Engineer: The target is a bacterial cytidine deaminase: MSAKKKKTTTKKTGARAPKKTSAKGSKTDKVDAKLLDRLLEQAITVRENAYAPFSEYRVGAAIATKSGKIYAGCNVENSSYGATICAERGAVMQMIAAGDREPVAMSVVTSDGGSPCGICRQVLAEFVEDMPIVLANLEDESGHVVHLADLLPLAFRLR
The starting design is a 64-residue minibinder: DRLREKERRVQRALRELRNAKTKEEFEKIEKKYGEELGGPFYEEIAKVDPIAASFYKIYKKRFQ

Predicted starting complex, target first:
Amino acid sequence: MSAKKKKTTTKKTGARAPKKTSAKGSKTDKVDAKLLDRLLEQAITVRENAYAPFSEYRVGAAIATKSGKIYAGCNVENSSYGATICAERGAVMQMIAAGDREPVAMSVVTSDGGSPCGICRQVLAEFVEDMPIVLANLEDESGHVVHLADLLPLAFRLR
Amino acid sequence: DRLREKERRVQRALRELRNAKTKEEFEKIEKKYGEELGGPFYEEIAKVDPIAASFYKIYKKRFQ
């Protein structure tokens, strides 16, 4: 017998003409300044160790958890691109290896401000329903905060 | 307008700070742009862009 279902709202998402998006969320969106500093510094630092000889696209990522610790990872490219490990997954592996399973915020530092790939979104969604993710562009010092739940709405879960 | 002009000044300042090669050069840039922004440099960029303020602190650490 399945557990009690979530609220059975039947409200159909109306087909409305998409409004022009003028904002990608708040610049900090509830990541306090001290946490922001730690997340960016750790991601920038670990990014320098990225193994990306084929693309030259180096990525650093840092995850903060409820314990107050931060775990960092960088991308590891492979000649078979499907075997490449993204920075976000590297950070998750460090977090899990330390026995920590409760992420609360993340940073991703790139040369273009890119967001996590679909595989990484699903991997992150395993551990948290939502969290802020700081996306930062090292080339122009720009960035903003997105939310995991917006990147992967209705995430598939076996729980 | 005024916020966009501050954002442009912050971006110019950070580019110069990124390229500073000595502590003295860094401090000259801080002073120049602090005067343009109308207050202490860190406090003024934090009002406009907290992520930019974080980059500033990271760049400053190079000379500590």
How does it sit?

Analyst: All structures and binding effects here are computed, with no experimental measurement behind them. The binder's fourth helix lays I51, F55 and I58 on a largely nonpolar target patch that includes L36, L40, I44, V134, A136 and L138. Binder S54 and K57 engage target D37, and K61 pairs with target E41. Binder Y59, along with L14 and R18 from the first helix, meets target E141. Mutations always refer to the binder.

Engineer: What does P50→D/I51→Y do, at the start of the fourth helix?

Analyst: It is predicted to bind more tightly, and both mutations carry forward. Tyrosine keeps isoleucine's contacts with target L36, V134, G143 and H144 and adds S142. Proline rested on target T28, whereas aspartate grazes K30 and L36. Either change could supply the gain.

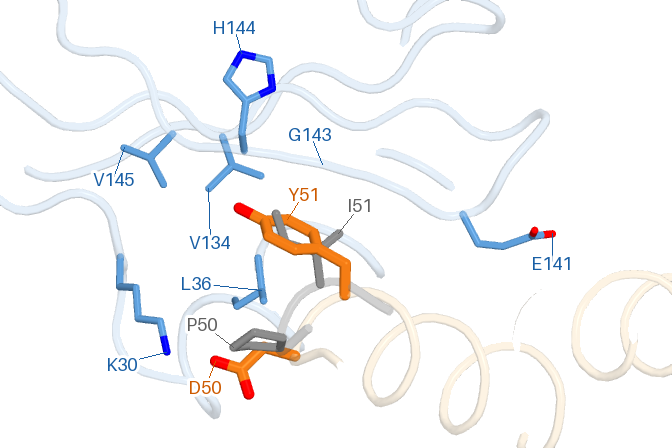
P50→D/I51→Y, with old side chains gray, new ones orange, and target residues including K30, L36 and H144 blue. Dashes in these pictures mark polar contacts in a single prediction; a bond that most other predictions lack is treated as absent in the text.

Engineer: And F55→W/K61→E, further along that helix?

Analyst: Predicted binding is far weaker than for the best design so far. F55 lay against target I44, A136, L138 and E141, and K61 paired with E41. The variant has no reliable placement, so crowding by tryptophan and repulsion between glutamates are only plausible causes.

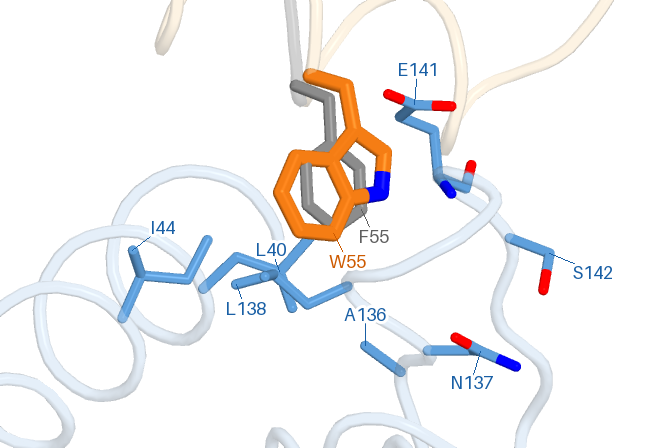
F55→W among target I44, A136 and L138.

Engineer: What about Q11→K/Y51→E, which involves the first helix too?

Analyst: This is expected to bind much more weakly, and its position is uncertain. Q11 only brushed target D140 and E141, while Y51 covered the patch around L36 and V134. Burying a charge there could be costly.

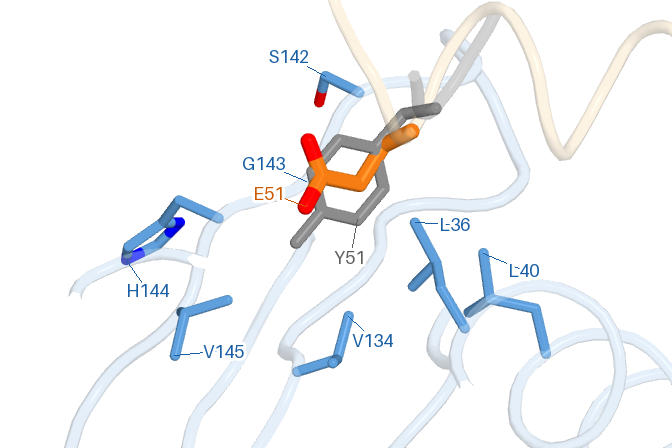
Y51→E beside target L36, V134 and H144.

Engineer: How does L14→W/K61→Y fare?

Analyst: It is predicted to bind more weakly. Tryptophan leans on target E141 as leucine did, finding no new partner. Tyrosine gives up the salt bridge to target E41 without a lasting replacement, which may explain the decline.

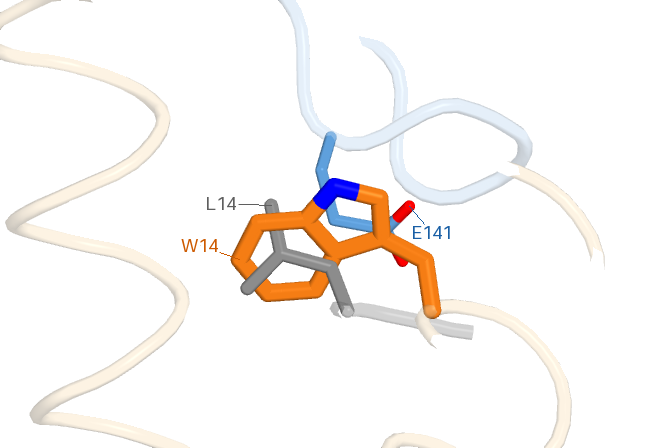
L14→W next to target E141.

Engineer: What happens with I58→K/K61→N in the fourth helix?

Analyst: Modelled binding weakens sharply. I58 touched target L40, E41 and I44; lysine hydrogen-bonds to T45 but leaves L40. Asparagine also drops the pairing with target E41. The new bond apparently cannot repay the lost nonpolar and charged contacts.

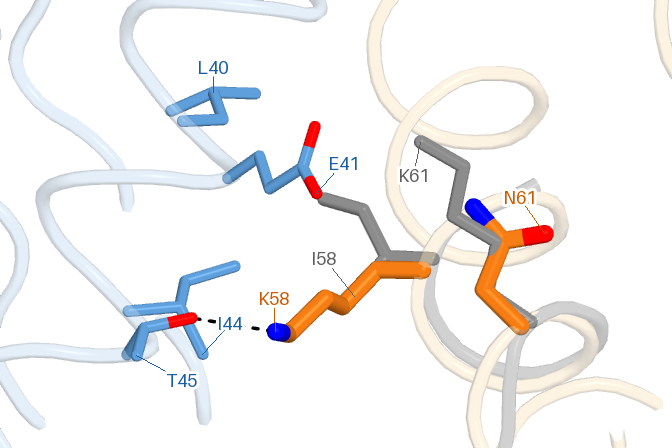
I58→K/K61→N with target L40, E41, I44 and T45.

Engineer: And R18→V/S54→R, one in each contacting helix?

Analyst: Much weaker binding is predicted, with no dependable arrangement. R18 held target E141 and the L138 backbone, while S54 hydrogen-bonded to D37. Valine cannot make those polar bonds, and arginine may be too large for serine's place.

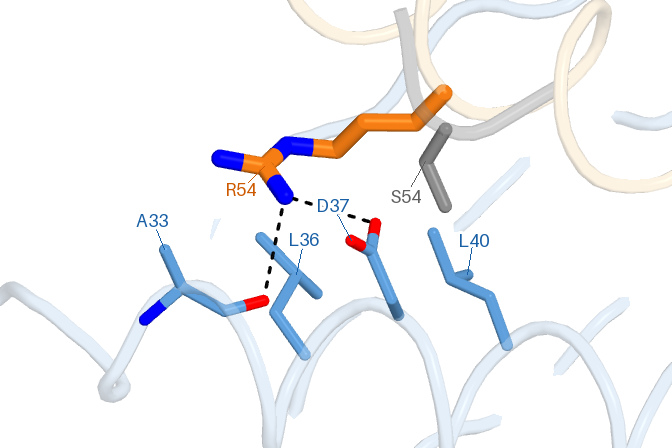
S54→R near target A33, L36, D37 and L40.

Engineer: What does Q11→K/K57→R give?

Analyst: The pair is predicted to bind more tightly and joins the best design so far. Where glutamine made glancing contact, lysine hydrogen-bonds to the backbone of target D140 and E141. Arginine preserves the salt bridge to target D37. A better hold on the acidic loop is a reasonable explanation, though neither mutation is isolated.

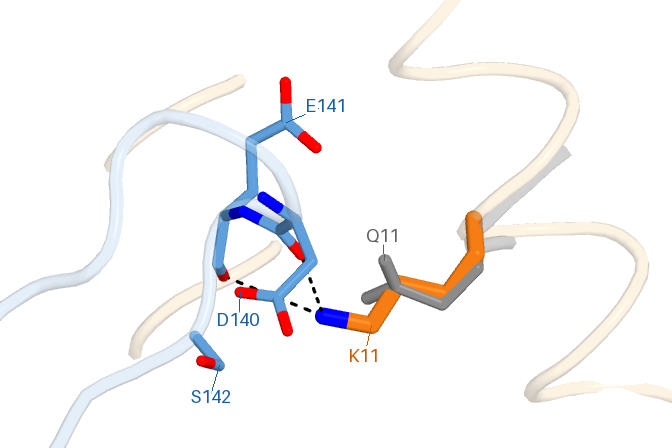
Q11→K beside target D140, E141 and S142.

Engineer: How about Y51→N/S54→T?

Analyst: Computed binding is far weaker, and the binder cannot be placed with confidence. Asparagine probably covers less of target L36 and V134 than tyrosine. Threonine retains a hydroxyl, but its extra methyl may crowd the spot where serine meets target L36 and D37.

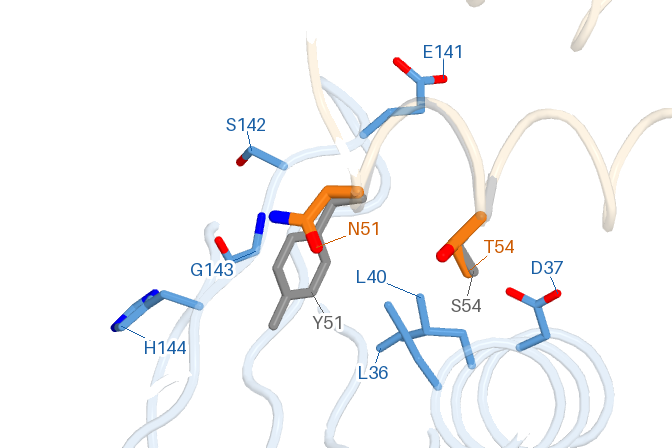
Y51→N/S54→T laid onto the earlier design's pose, by target L36, D37 and H144.

Engineer: And Y51→K/S54→N at the same positions?

Analyst: Again the prediction is much weaker binding, without a trustworthy structure. Lysine would bring charge to tyrosine's nonpolar patch, and asparagine may not reproduce serine's short reach to target D37.

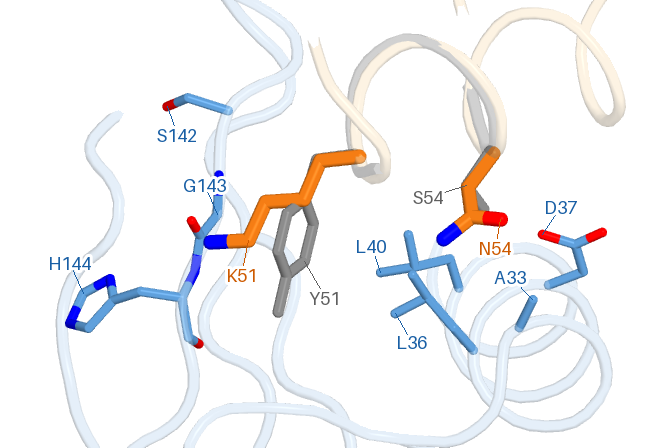
Y51→K/S54→N overlaid on the earlier design's pose, with target L36, D37 and G143.

Engineer: What comes of L14→M/Y51→M?

Analyst: Predicted binding is about unchanged, so neither mutation is kept. M14 still rests on target E141, and M51 retains tyrosine's partners except L36. Binder K11 and R18 lose backbone bonds to target D140 and L138, while R57 gains packing against D37. Position 51 seems able to do without a ring.

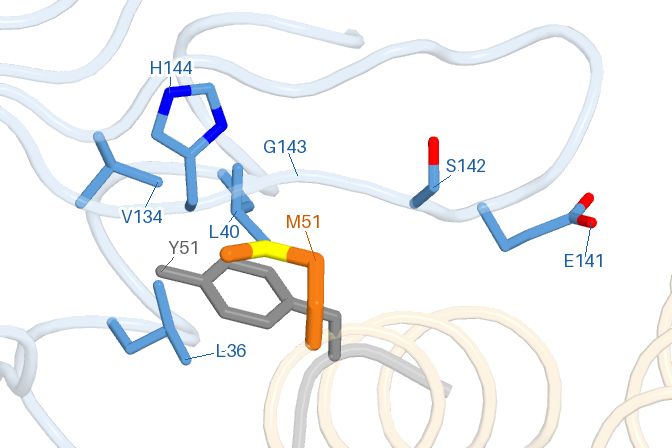
Y51→M among target L36, V134 and H144.

Engineer: What about F55→M/R57→K in the fourth helix?

Analyst: That variant is expected to bind more weakly. Methionine keeps target I44 but loses A136, L138 and E141, while lysine still pairs with D37. Binder Y51 shifts from target L36 and V134 toward L40, A136 and E141, perhaps filling space the phenyl ring vacates.

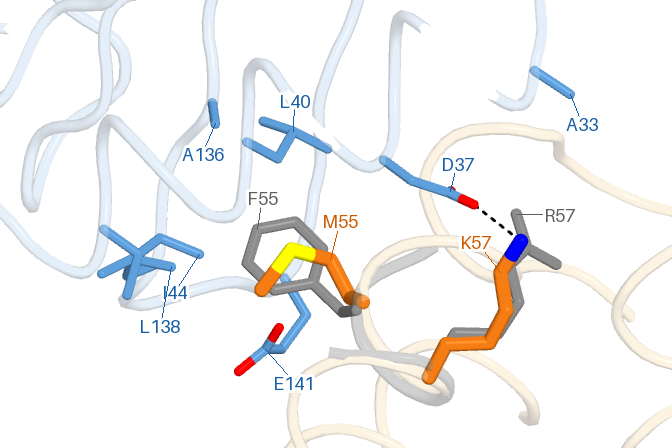
F55→M/R57→K with target D37, I44, A136 and L138.

Engineer: How does the round with Y51→W/S54→G go?

Analyst: Binding comes out far weaker in the prediction. Tryptophan adds target L40, V145 and a backbone hydrogen bond to G143. However, glycine loses serine's contacts with target L36 and D37, and binder D50 loses a salt bridge it has by now formed with K30. Glycine may also destabilize the helix, so extra contacts at one site can mislead.

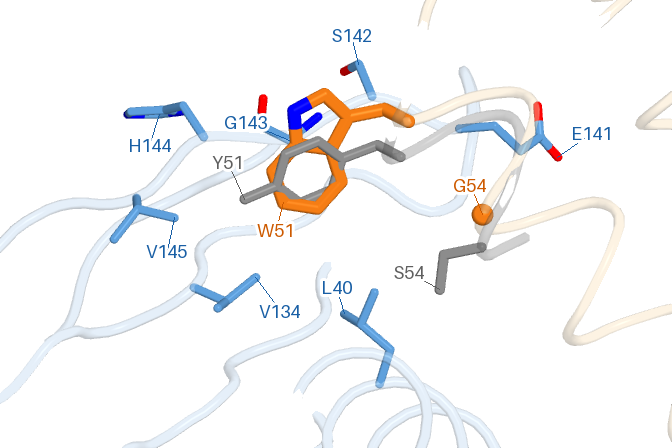
Y51→W/S54→G by target L40, V134, G143 and V145.

Engineer: And D50→N/S54→D?

Analyst: It is predicted to bind much more weakly, with no well-defined placement. Asparagine removes the charge that paired with target K30, and aspartate would put a negative charge beside target D37, where serine made a hydrogen bond. Both could hurt.

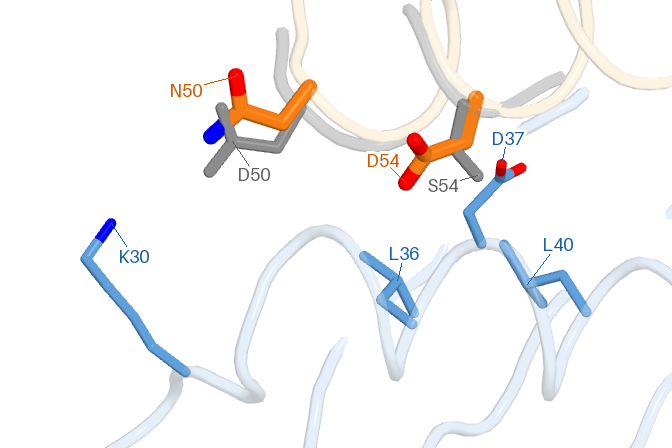
D50→N/S54→D near target K30, L36 and D37.

Engineer: What does D49→S/Y51→I do, spanning the loop and the start of the fourth helix?

Analyst: Tighter binding is predicted, making this the best design so far. Neither residue at 49 holds a steady contact, and the restored isoleucine keeps tyrosine's partners except target S142. Binder K11 trades its backbone bond to target D140 for packing and a salt bridge; R57 gains packing on D37, while K61 loses packing on E41. The contacts at the mutated sites don't explain the gain, although removing an aspartate might suit this acidic surface.

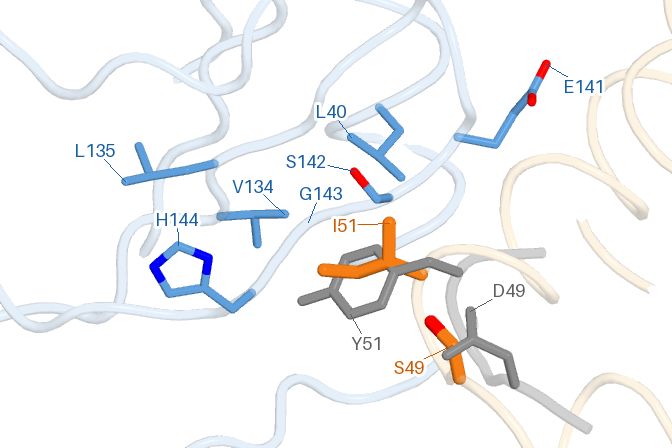
D49→S/Y51→I with target V134, S142, G143 and H144.

Engineer: How about F55→Y/K61→R?

Analyst: The modelled variant binds more weakly. Arginine maintains the salt bridge to target E41. Tyrosine hydrogen-bonds to the target's N137 backbone but gives up L40, A136 and L138, suggesting that accommodating its hydroxyl draws the ring off the nonpolar patch.

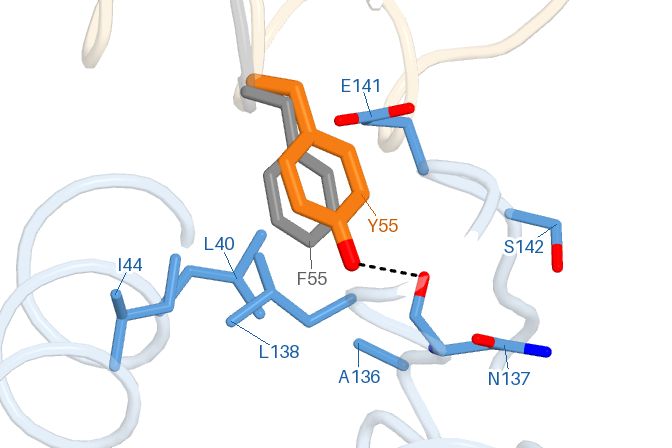
F55→Y among target L40, A136, N137 and L138.

Engineer: And F55→L/R57→Q?

Analyst: Predicted binding falls steeply. Of phenylalanine's target partners, leucine keeps only E141, and glutamine loses arginine's hold on D37. Added packing by binder R18, I58 and K61 apparently cannot compensate.

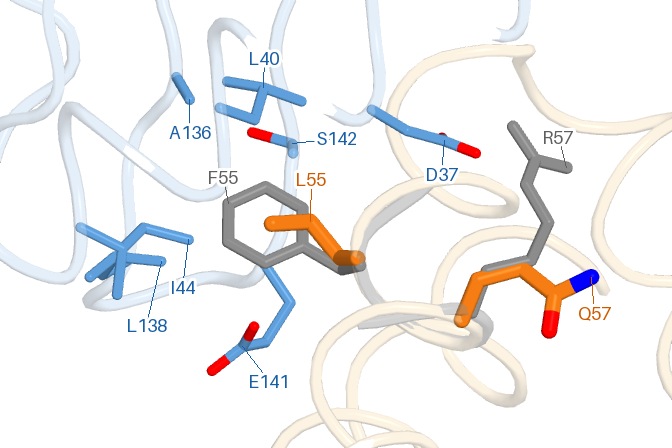
F55→L/R57→Q beside target D37, L40, I44 and E141.

Engineer: What follows from R18→Q/R57→L?

Analyst: It is computed to bind far more weakly. Glutamine only skims target L138 and E141, and leucine scarcely reaches D37, so both salt bridges and a backbone bond disappear. Binder F55 also loses target L40. Positive charge facing these acids appears valuable.

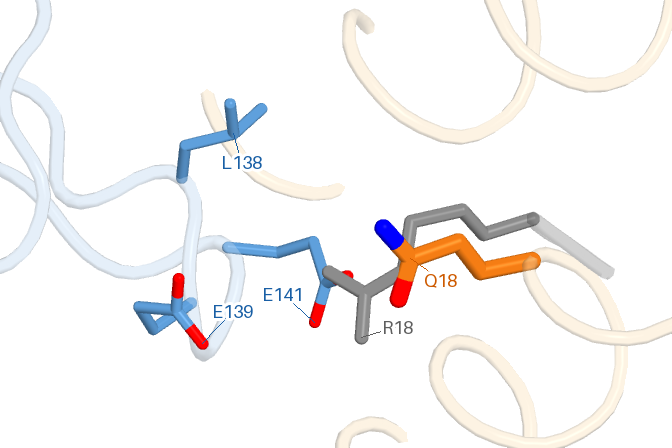
R18→Q by target L138, E139 and E141.

Engineer: What about L14→R/F55→R?

Analyst: Much weaker binding is expected. Both arginines form salt bridges with target E141, which the old residues simply packed against. But position 55 loses target L40, I44 and A136, and binder K11 loses its D140 bridge. More charge around one glutamate seems a poor exchange for nonpolar coverage.

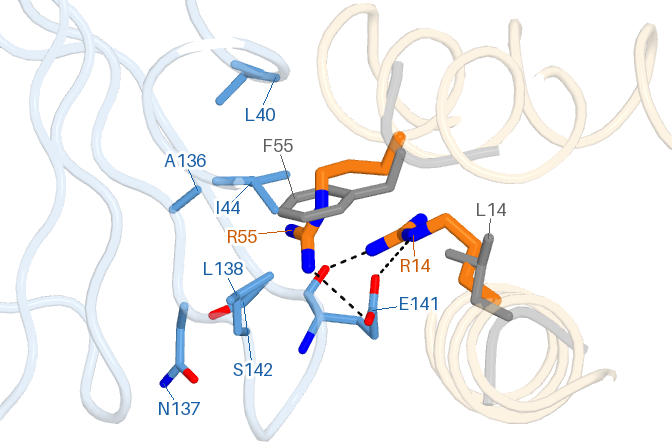
L14→R/F55→R with target L40, I44, L138 and E141.

Engineer: And K11→M/F55→Y?

Analyst: This is predicted to bind far more weakly. Methionine rests on target E141 in place of lysine's bridge to D140. Tyrosine again bonds to the target's N137 backbone, now packing only against E141. Both the lost charge pair and the lost nonpolar contacts probably matter.

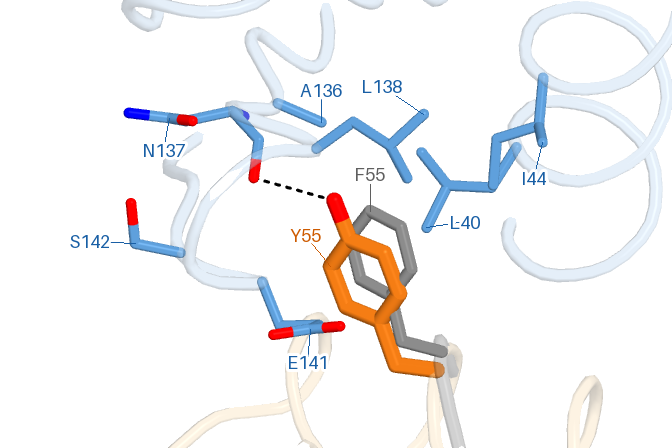
F55→Y near target I44, N137 and E141.

Engineer: Which design is best overall?

Analyst: The one carrying Q11→K/D49→S/P50→D/K57→R: DRLREKERRVKRALRELRNAKTKEEFEKIEKKYGEELGGPFYEEIAKVSDIAASFYRIYKKRFQ
It is predicted to bind far more tightly than the start, with a confidently modelled interface.

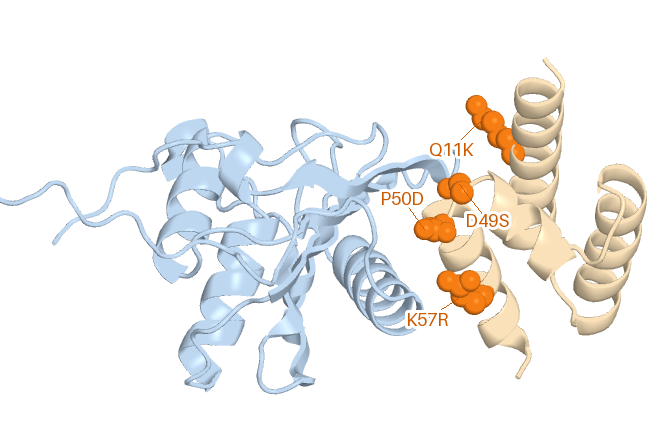
The final complex, with the target pale blue, the binder pale orange and side chains that differ from the start as orange spheres.

Engineer: So what does this target want from a binder?

Analyst: The predictions favor a nonpolar center on the fourth helix. Binder F55 covers target L40, I44, A136 and L138, and I58 lies against L40 and E41. Position 51 needs hydrophobic bulk near target V134 and H144: isoleucine serves in the best design, with tyrosine and methionine also accommodated. Beside it, small, polar S54 bonds to target D37.

Around that center they favor complementary charges, pairing binder K11 with target D140, R18 with E141, R57 with D37, K61 with E41, and D50 with K30. Binder L14 and Y59 also rest against target E141.

They argue against replacing F55 or S54, putting charge at 51, 55 or 58, or stripping away the surrounding salt bridges. Because the mutations come in pairs, these individual preferences remain inferences, but variants that gain a polar bond while giving up central nonpolar contacts are repeatedly predicted to bind more weakly.